The target is a DUF4304 domain-containing protein from Bacteroidota, possibly a single domain of the full protein. Its binding site consists largely of loops, with contributions from strands and helices, and mixes polar and charged residues with tyrosines.

Target sequence: MNKNDLIKLLDGIFSPLGFKRKGNNWLLNGEQLSKIVNIQRSSYSNAFYINYGYIIRALPLLNVRMHVENRLASTSKIEQKRITNLLDFEIGINKEKRLAELKVIITEKIVAQMQSINIEEELLNELRQRSHLNDISLIVKRHFNLQEEEEGEE

Starting minibinder, 90 residues: MAKYSLVKIDVNGKVNILHKGESKEEIKKVLKKKLKKAKKAWDKIDGLSDLDIPISRIFLINLETGEVFVEDIMNIEPYIEFLEYLIKKV

Predicted starting complex, target first:
């Protein structure tokens, strides 16, 4: 399996949903939010990462690819190892099996979320349900009035 | 005189110099300490919560040669793997 096979898989999932690909990015523009899916090669291996998330159209991007960014990952060690192996093309997995498993995982973790989040209020509701906002920048926190005060420090 | 710089850029674009090492041995020691801590944290994670590593871009810069190793870190397993890679490269 190679990068072109991964691109074809993502095209098959996201093109029917209205996403347009440019290079390593699939973009779907809405009125308030843009949705983005990105593939990124590891700097130290032949493995890939699948990043996904949202651009808040009212905000400048500055030095980021998207304002709210997630990576295809899992808190289950077993599932995380499987995701890593499926995206590492040096790992010997049957091509059809790899593509079928990736399609299921991407559909369950990325497509399902992105279909439920189309406007800022829906994105805000998702952010409010997180256990922490450590990976959310100050510009996003200020926009949504999510900026948590530190307990009298500073 | 520093030979290596280990640097993190956080989600706000803030540059944090984590360590400046004057020798290969010094920077390896720092990387191994971080690796031990990361593996310990990973061993405690099984199941239900988000991984406790903020999104960041991590650089190891060889200040003598200008060689740069960089990776975007969003979860603990790639962080461990990147640290192992860096230790071999120093």
């Amino acid at each position: 399996m190679n990068k072109n096979d991964l691109i074809k898989l993502l095209d098959g999932i996201f093109s029917p949903l209205g996403f347009k690909r440019k290079g390593n990015n699939w973009l779907l523009n809405g009125e308030q939010l843009s949705k983005i899916v990105n593939i990124q090669r590891s700097s130290y291996s032949n493995a890939f990462y699948i990043n996904y998330g949202y651009i808040i159209r009212a905000l400048p991007l500055l030095n980021v690819r998207m304002h709210v960014e997630n990576r295809l990952a899992s808190t289950s060690k077993i599932e995380q190892k499987r995701i890593t192996n499926l995206l590492d093309f040096e790992i010997g997995i049957n091509k059809e099996k790899r593509l079928a498993e990736l399609k299921v995982i991407i559909t369950e973790k990325i497509v399902a979320q992105m279909q439920s989040i189309n406007i800022e209020e829906e994105l805000l509701n998702e952010l409010r349900q997180r256990s922490h906002l450590n990976d959310i920048s100050l510009i996003v926190k200020r926009h949504f009035n999510l900026q948590e005060e530190e307990e009298g420090e500073e | 005189m520093a030979k290596y710089s280990l640097v993190k850029i956080d989600v706000n674009g803030k540059v944090n110099i984590l360590h400046k090492g004057e020798s290969k041995e010094e920077i390896k020691k720092v990387l191994k300490k971080k690796l031990k801590k990361a593996k310990k944290a990973w061993d405690k994670i099984d199941g239900l919560s988000d991984l406790d590593i903020p999104i960041s871009r991590i650089f190891l810069i060889n200040l003598e040669t200008g060689e740069v190793f960089v990776e975007d870190i969003m979860n603990i397993e790639p962080y461990i793997e990147f640290l192992e890679y860096l230790i071999k490269k120093v």

All structures and binding outcomes described here are computed, and none is measured.

In the starting complex, binder strand 4 (V70, E71, D72) hydrogen-bonds to target Q40, S43, Y49 and R71, while binder helix 2 rests against target Y44 and Y49. Binder W42 meets target K77 and Q80, and the loop carrying V11 and N12 reaches target D135, S137 and L138. Each design mutates the incumbent, meaning the best binder so far.

## Design 1: S49Q + E81H

Q: Is predicted binding gained or reduced with S49Q + E81H?

A: Reduced. In the incumbent, loop residue S49 only grazes target T75, while E81 in helix 2 lies against target Y44 and hydrogen-bonds to it. The mutant cannot be placed reliably on the target. Disturbing the tyrosine contact is a plausible cause, but either mutation could be responsible. The starting design remains the incumbent.

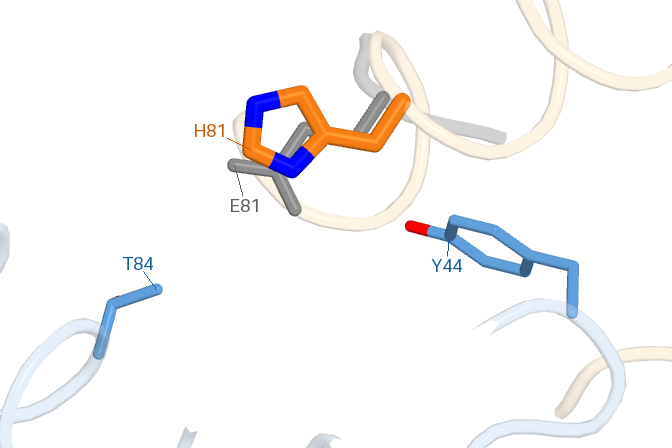
E81H beside target Y44 and T84, with the old side chain in grey, the new one in orange and target residues in blue. Only one of the repeated predictions is pictured each time, with dashes for its possible hydrogen bonds; only those that persist from model to model count as bonds in the text.

## Design 2: I45S + E71I

Q: Is complex formation predicted to be favoured or disfavoured by I45S + E71I?

A: Disfavoured. Binder E71 in strand 4 hydrogen-bonds to target S43 and Y49 and nestles against target Y44 and Y49, whereas loop residue I45 just brushes target T75 and K77. No dependable pose emerges for the mutant. An isoleucine side chain cannot make glutamate's hydrogen bonds, which probably matters, although I45S may contribute. Both mutations are dropped.

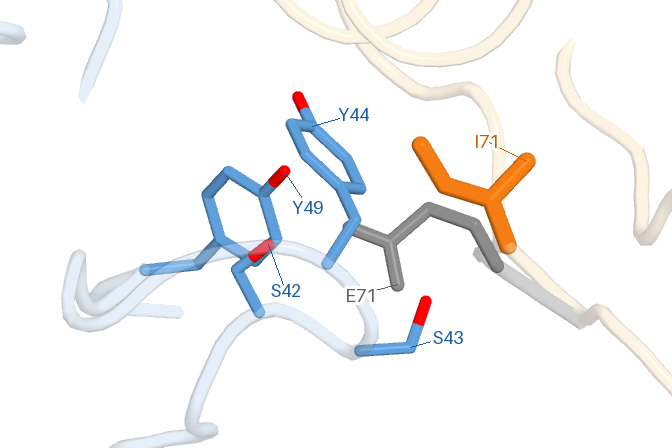
E71I, laid onto the earlier design's pose, with target S42, S43, Y44 and Y49.

## Design 3: N16K

Q: Is N16K favourable or unfavourable for modelled binding?

A: Neither; it looks neutral. Binder N16 in strand 2 has no lasting contact with the target, and lysine only just reaches target E154. The charges are complementary, but such a glancing encounter seems to add little. The incumbent stays.

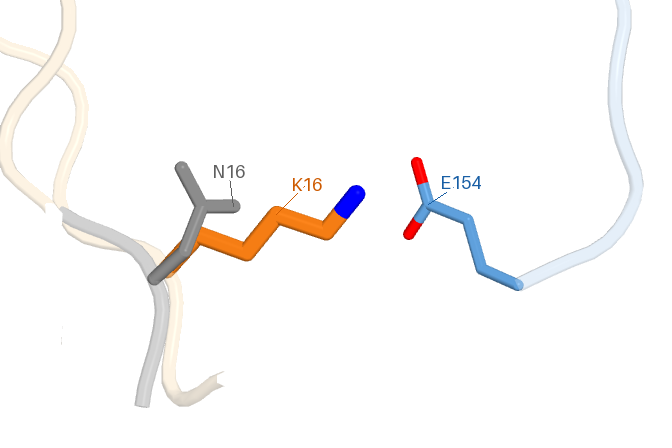
N16K with target E154.

## Design 4: K44L + I45G

Q: If K44L + I45G were adopted, would it be worth keeping for predicted binding?

A: No, predicted binding declines with it. Binder K44 in helix 1 makes no consistent contact, and neighbouring I45 lightly touches target T75 and K77. The mutant's placement is uncertain. Glycine may make the loop too flexible, or leucine may be a poor substitute for a charged helix residue, but the two effects cannot be separated. Neither mutation is kept.

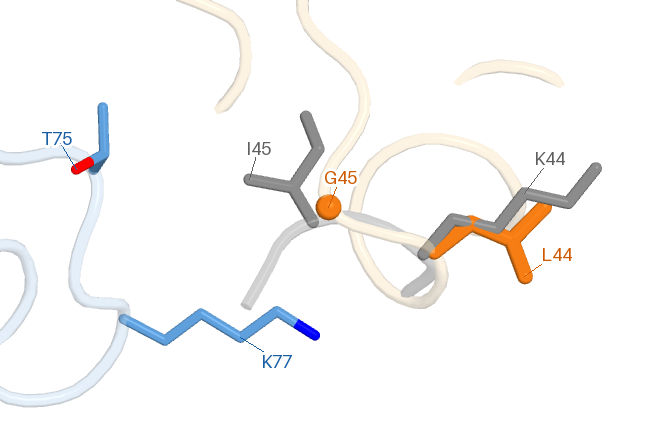
K44L + I45G, laid onto the earlier design's pose, with target T75 and K77.

## Design 5: S56R

Q: Would S56R be expected to tighten or loosen the grip on the target?

A: Tighten it. Binder S56 in strand 3 has no regular partner, and the longer arginine merely skims target N63 and V64. More changes in a nearby binder loop, where S49 settles against target R130 and L51 against target A73 and S74. Meanwhile, binder N12, I55 and M74 lose their packing with target S137, D135 and N70, respectively. The benefit may therefore come from a resettling of the interface. S56R is carried forward.

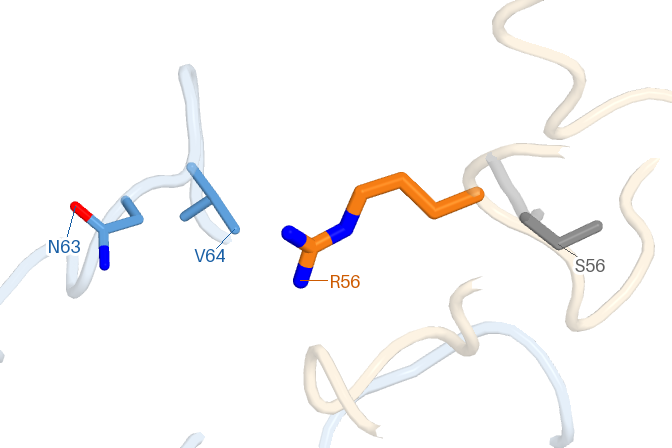
S56R with target N63 and V64.

## Design 6: I73V

Q: Does I73V confer improved recognition of the target in the prediction?

A: Yes, predicted recognition improves greatly. This binder loop position follows strand 4, and its backbone hydrogen-bonds to target R71 with either side chain. Adjacent binder D72 loses its packing against target Q40 but gains a backbone hydrogen bond to target R71, one also seen in the starting complex. Valine keeps isoleucine's branching with one carbon fewer, which may let the backbone sit better, though the contacts do not fully explain so large a gain. The incumbent now carries S56R + I73V.

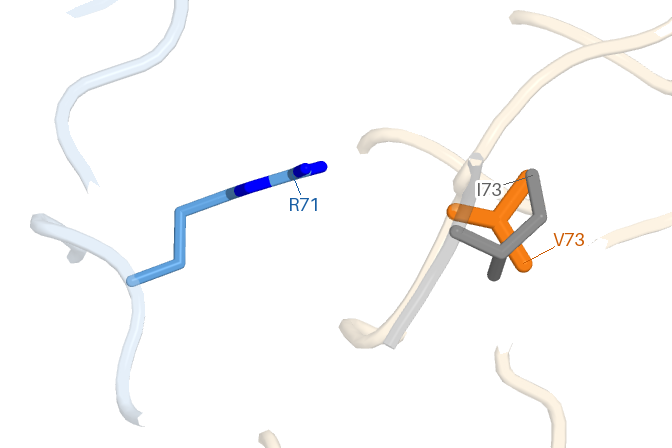
I73V with target R71.

## Design 7: K8F

Q: Is computed binding gained or reduced with K8F?

A: Reduced, and by a lot. Binder K8 in strand 1 grazes E153 in the target's acidic tail. Phenylalanine holds no steady contact, although binder M74 gains packing against target N70. Losing a positive charge near several glutamates may be costly, but the direct contact is too faint to establish that. K8 stays.

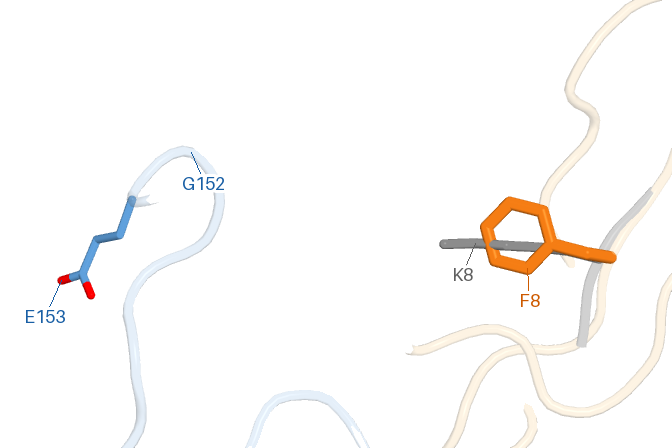
K8F with target G152 and E153.

## Design 8: E71Q + M74K

Q: Is modelled complex formation favoured or disfavoured by E71Q + M74K?

A: Strongly disfavoured. Binder Q71 keeps the hydrogen bonds to target S43 and Y49, but loses the incumbent's contacts with target S42 and its packing against target Y49. In the following loop, K74 lies against target E69 and R71 as methionine does, adding a hydrogen bond to the target E69 backbone and a salt bridge with target D135.

Between the mutations, binder D72 and V73 lose their backbone hydrogen bonds to target R71, and D72 also loses its bond to target Q40. The new interactions apparently cannot repay this damage, whichever mutation causes it. The pair is discarded.

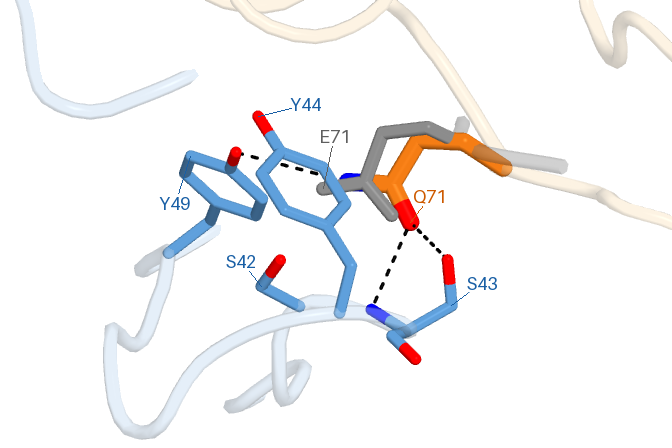
E71Q with target S42, S43, Y44 and Y49.

## Design 9: N16K

Q: With S56R + I73V in place, is N16K favourable or unfavourable for predicted binding?

A: Neither; it again looks neutral. Neither asparagine nor lysine engages the target consistently from this strand 2 position. The backbone of binder D52 gains a hydrogen bond to target H132, without an evident benefit. The incumbent is unchanged.

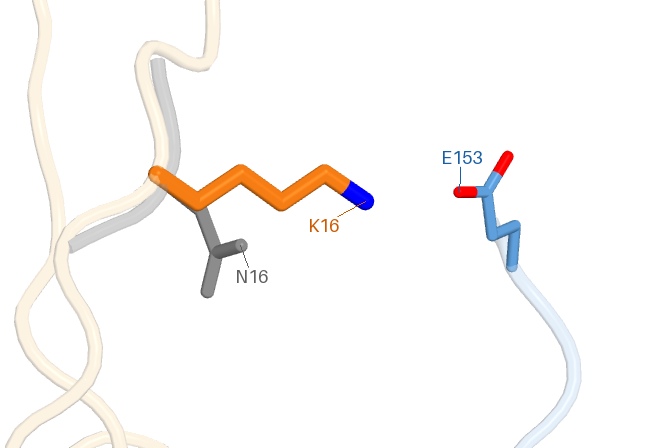
N16K with target E153.

## Design 10: R56H

Q: If R56H were adopted, would it be worth keeping for computed binding?

A: No, computed binding declines steeply. Binder R56 has no persistent target contact in the incumbent, yet with histidine in strand 3 there is no convincing bound arrangement. Histidine is shorter and mostly uncharged, so arginine's reach or charge may matter, which would also fit its advantage over serine. Direct contacts leave this unexplained. R56 is retained.

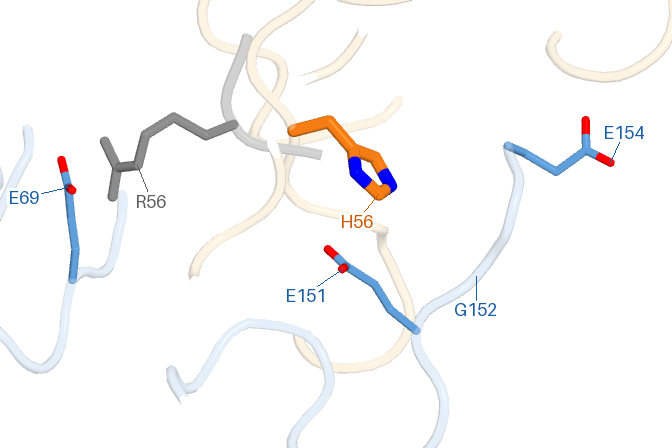
R56H with target E69, E151, G152 and E154.

## Design 11: K8M

Q: Would K8M tighten or loosen the modelled grip on the target?

A: Loosen it considerably. Methionine loses lysine's faint contact with target E153. Elsewhere, binder E77 gains hydrogen bonds to target Q80 and T84, while binder P54 stops packing against target N134. Methionine resembles lysine in length and flexibility, so its sharing phenylalanine's fate points to the missing charge as a likely cause. The incumbent keeps K8.

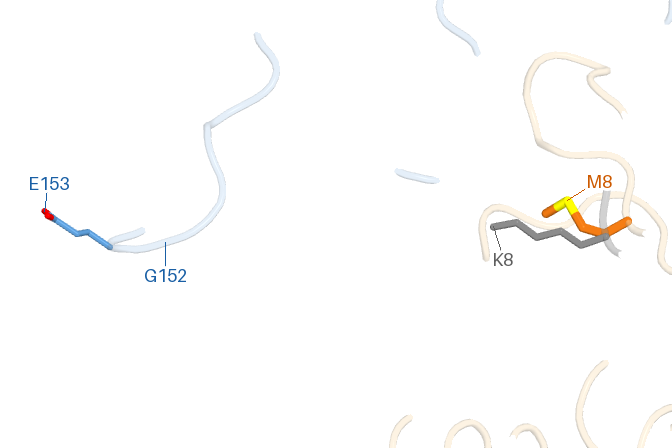
K8M with target G152 and E153.

## Design 12: W42Y

Q: Is W42Y predicted to confer improved recognition of the target?

A: No, predicted recognition worsens sharply. From binder helix 1, W42 lies across target K77 and Q80, whereas tyrosine keeps only the first of these. The broad double ring of tryptophan probably covers these long side chains in a way that a single ring cannot. W42 stays.

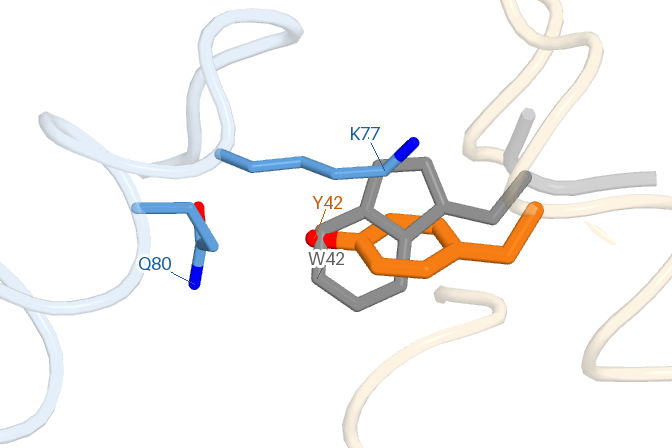
W42Y with target K77 and Q80.

## Design 13: N12D + N75L

Q: Is predicted binding gained or reduced with N12D + N75L?

A: Reduced. Both positions are in binder loops. D12 preserves asparagine's packing against target S137 and its hydrogen bond to the target L138 backbone, but no longer packs against that leucine. L75 rests on target R71, where N75 only brushes target R71 and A73. The lost packing, or an added negative charge in the vicinity of target D135, could outweigh that gain, though N75L may itself be harmful. Neither is carried forward.

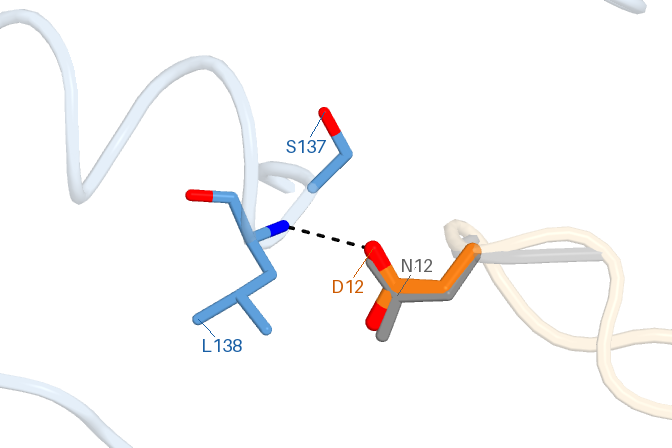
N12D with target S137 and L138.

## Design 14: D10N + E81R

Q: Is complex formation expected to be favoured or disfavoured by D10N + E81R?

A: Favoured. Binder D10 in strand 1 has no stable partner, while N10 hydrogen-bonds to target E151. In helix 2, the incumbent's E81 only skims target Y44 and T84, while R81 packs against that threonine. Binder V11 gains packing with target I136 and S137, and binder E77 a hydrogen bond to target T84, though binder P54 loses its packing with target N134.

Both mutations make the binder less negative, which may ease repulsion from the target's acidic tail. Neither can be credited alone, and both join the incumbent.

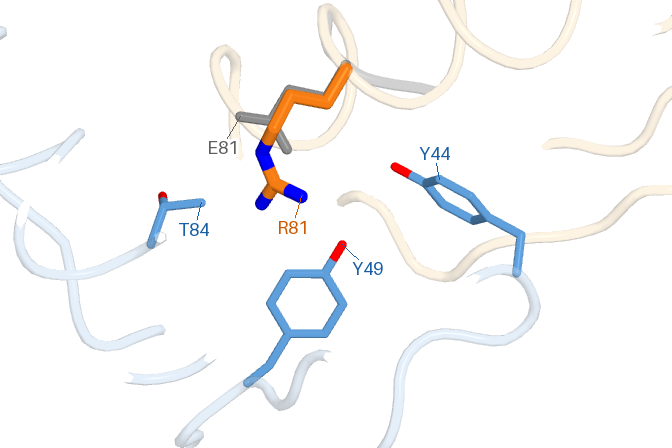
E81R with target Y44, Y49 and T84.

## Design 15: K37R

Q: Is K37R favourable or unfavourable for computed binding?

A: Neither; it appears neutral. Binder K37 in helix 1 has marginal contact with target E154, and arginine makes none that persists. The swap preserves the positive charge at a peripheral position, which may be why it matters little. It is not adopted.

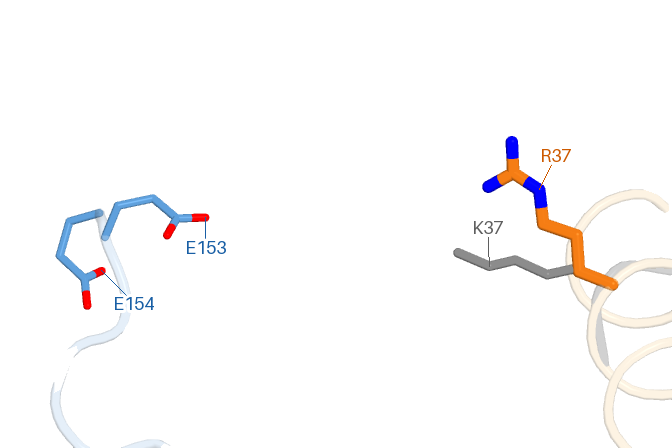
K37R with target E153 and E154.

## Design 16: D43W

Q: If D43W were adopted, would it be worth keeping for modelled binding?

A: No, modelled binding declines severely. Binder D43 in helix 1 forms a salt bridge with target K77, the same lysine that binder W42 lies against. The mutant has no trustworthy pose. Tryptophan removes the charge pairing, and its bulk may also crowd this patch. D43 is retained.

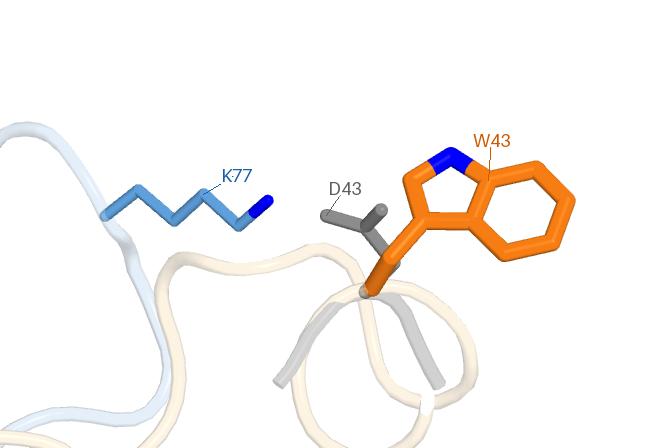
D43W, laid onto the earlier design's pose, with target K77.

## The overall picture

The best of the series is design 14, which carries D10N + S56R + I73V + E81R. It ranks far above the start in predicted binding, and its interface is modelled with confidence.

Its sequence: MAKYSLVKINVNGKVNILHKGESKEEIKKVLKKKLKKAKKAWDKIDGLSDLDIPIRRIFLINLETGEVFVEDVMNIEPYIRFLEYLIKKV

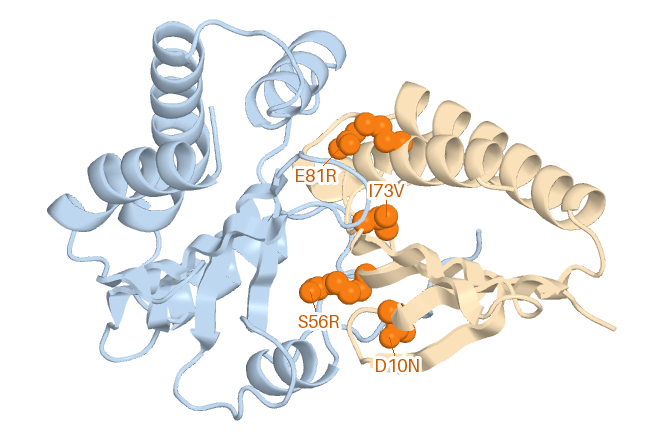
The whole final complex, with the target in pale blue, the binder in pale orange and side chains that differ from the start as orange spheres.

The predictions favour a binder centred on strand 4 and the loop after it. Glutamate at 71 hydrogen-bonds to target S42, S43 and Y49, aspartate at 72 bonds to target Q40, and the backbone at 72 and 73 holds target R71, with valine preferred to isoleucine at 73. Binder M74 lies against target E69 and R71, and the rings of binder P78, F82 and Y85 cover target Y49 and Y44.

Around this centre, they favour a broad tryptophan at 42 and an acidic residue at 43, both facing target K77. Lysine is preferred at 8, and arginine at 56, where it forms a salt bridge with target E69 in the final complex. Neutral N10 and positive R81 are favoured as a pair. Binder V11 and N12 contact the target stretch from D135 to L138, while hydrophobic I45, L48 and L51 gather around target T75.

The lysine tried at binder position 16 and the arginine at 37 make little predicted difference. The predictions argue against uncharged replacements at 8 or 56, a smaller ring at 42, a bulky neutral residue at 43, and changes that disturb the hydrogen bonds of 71 to 73, even when they add a salt bridge nearby.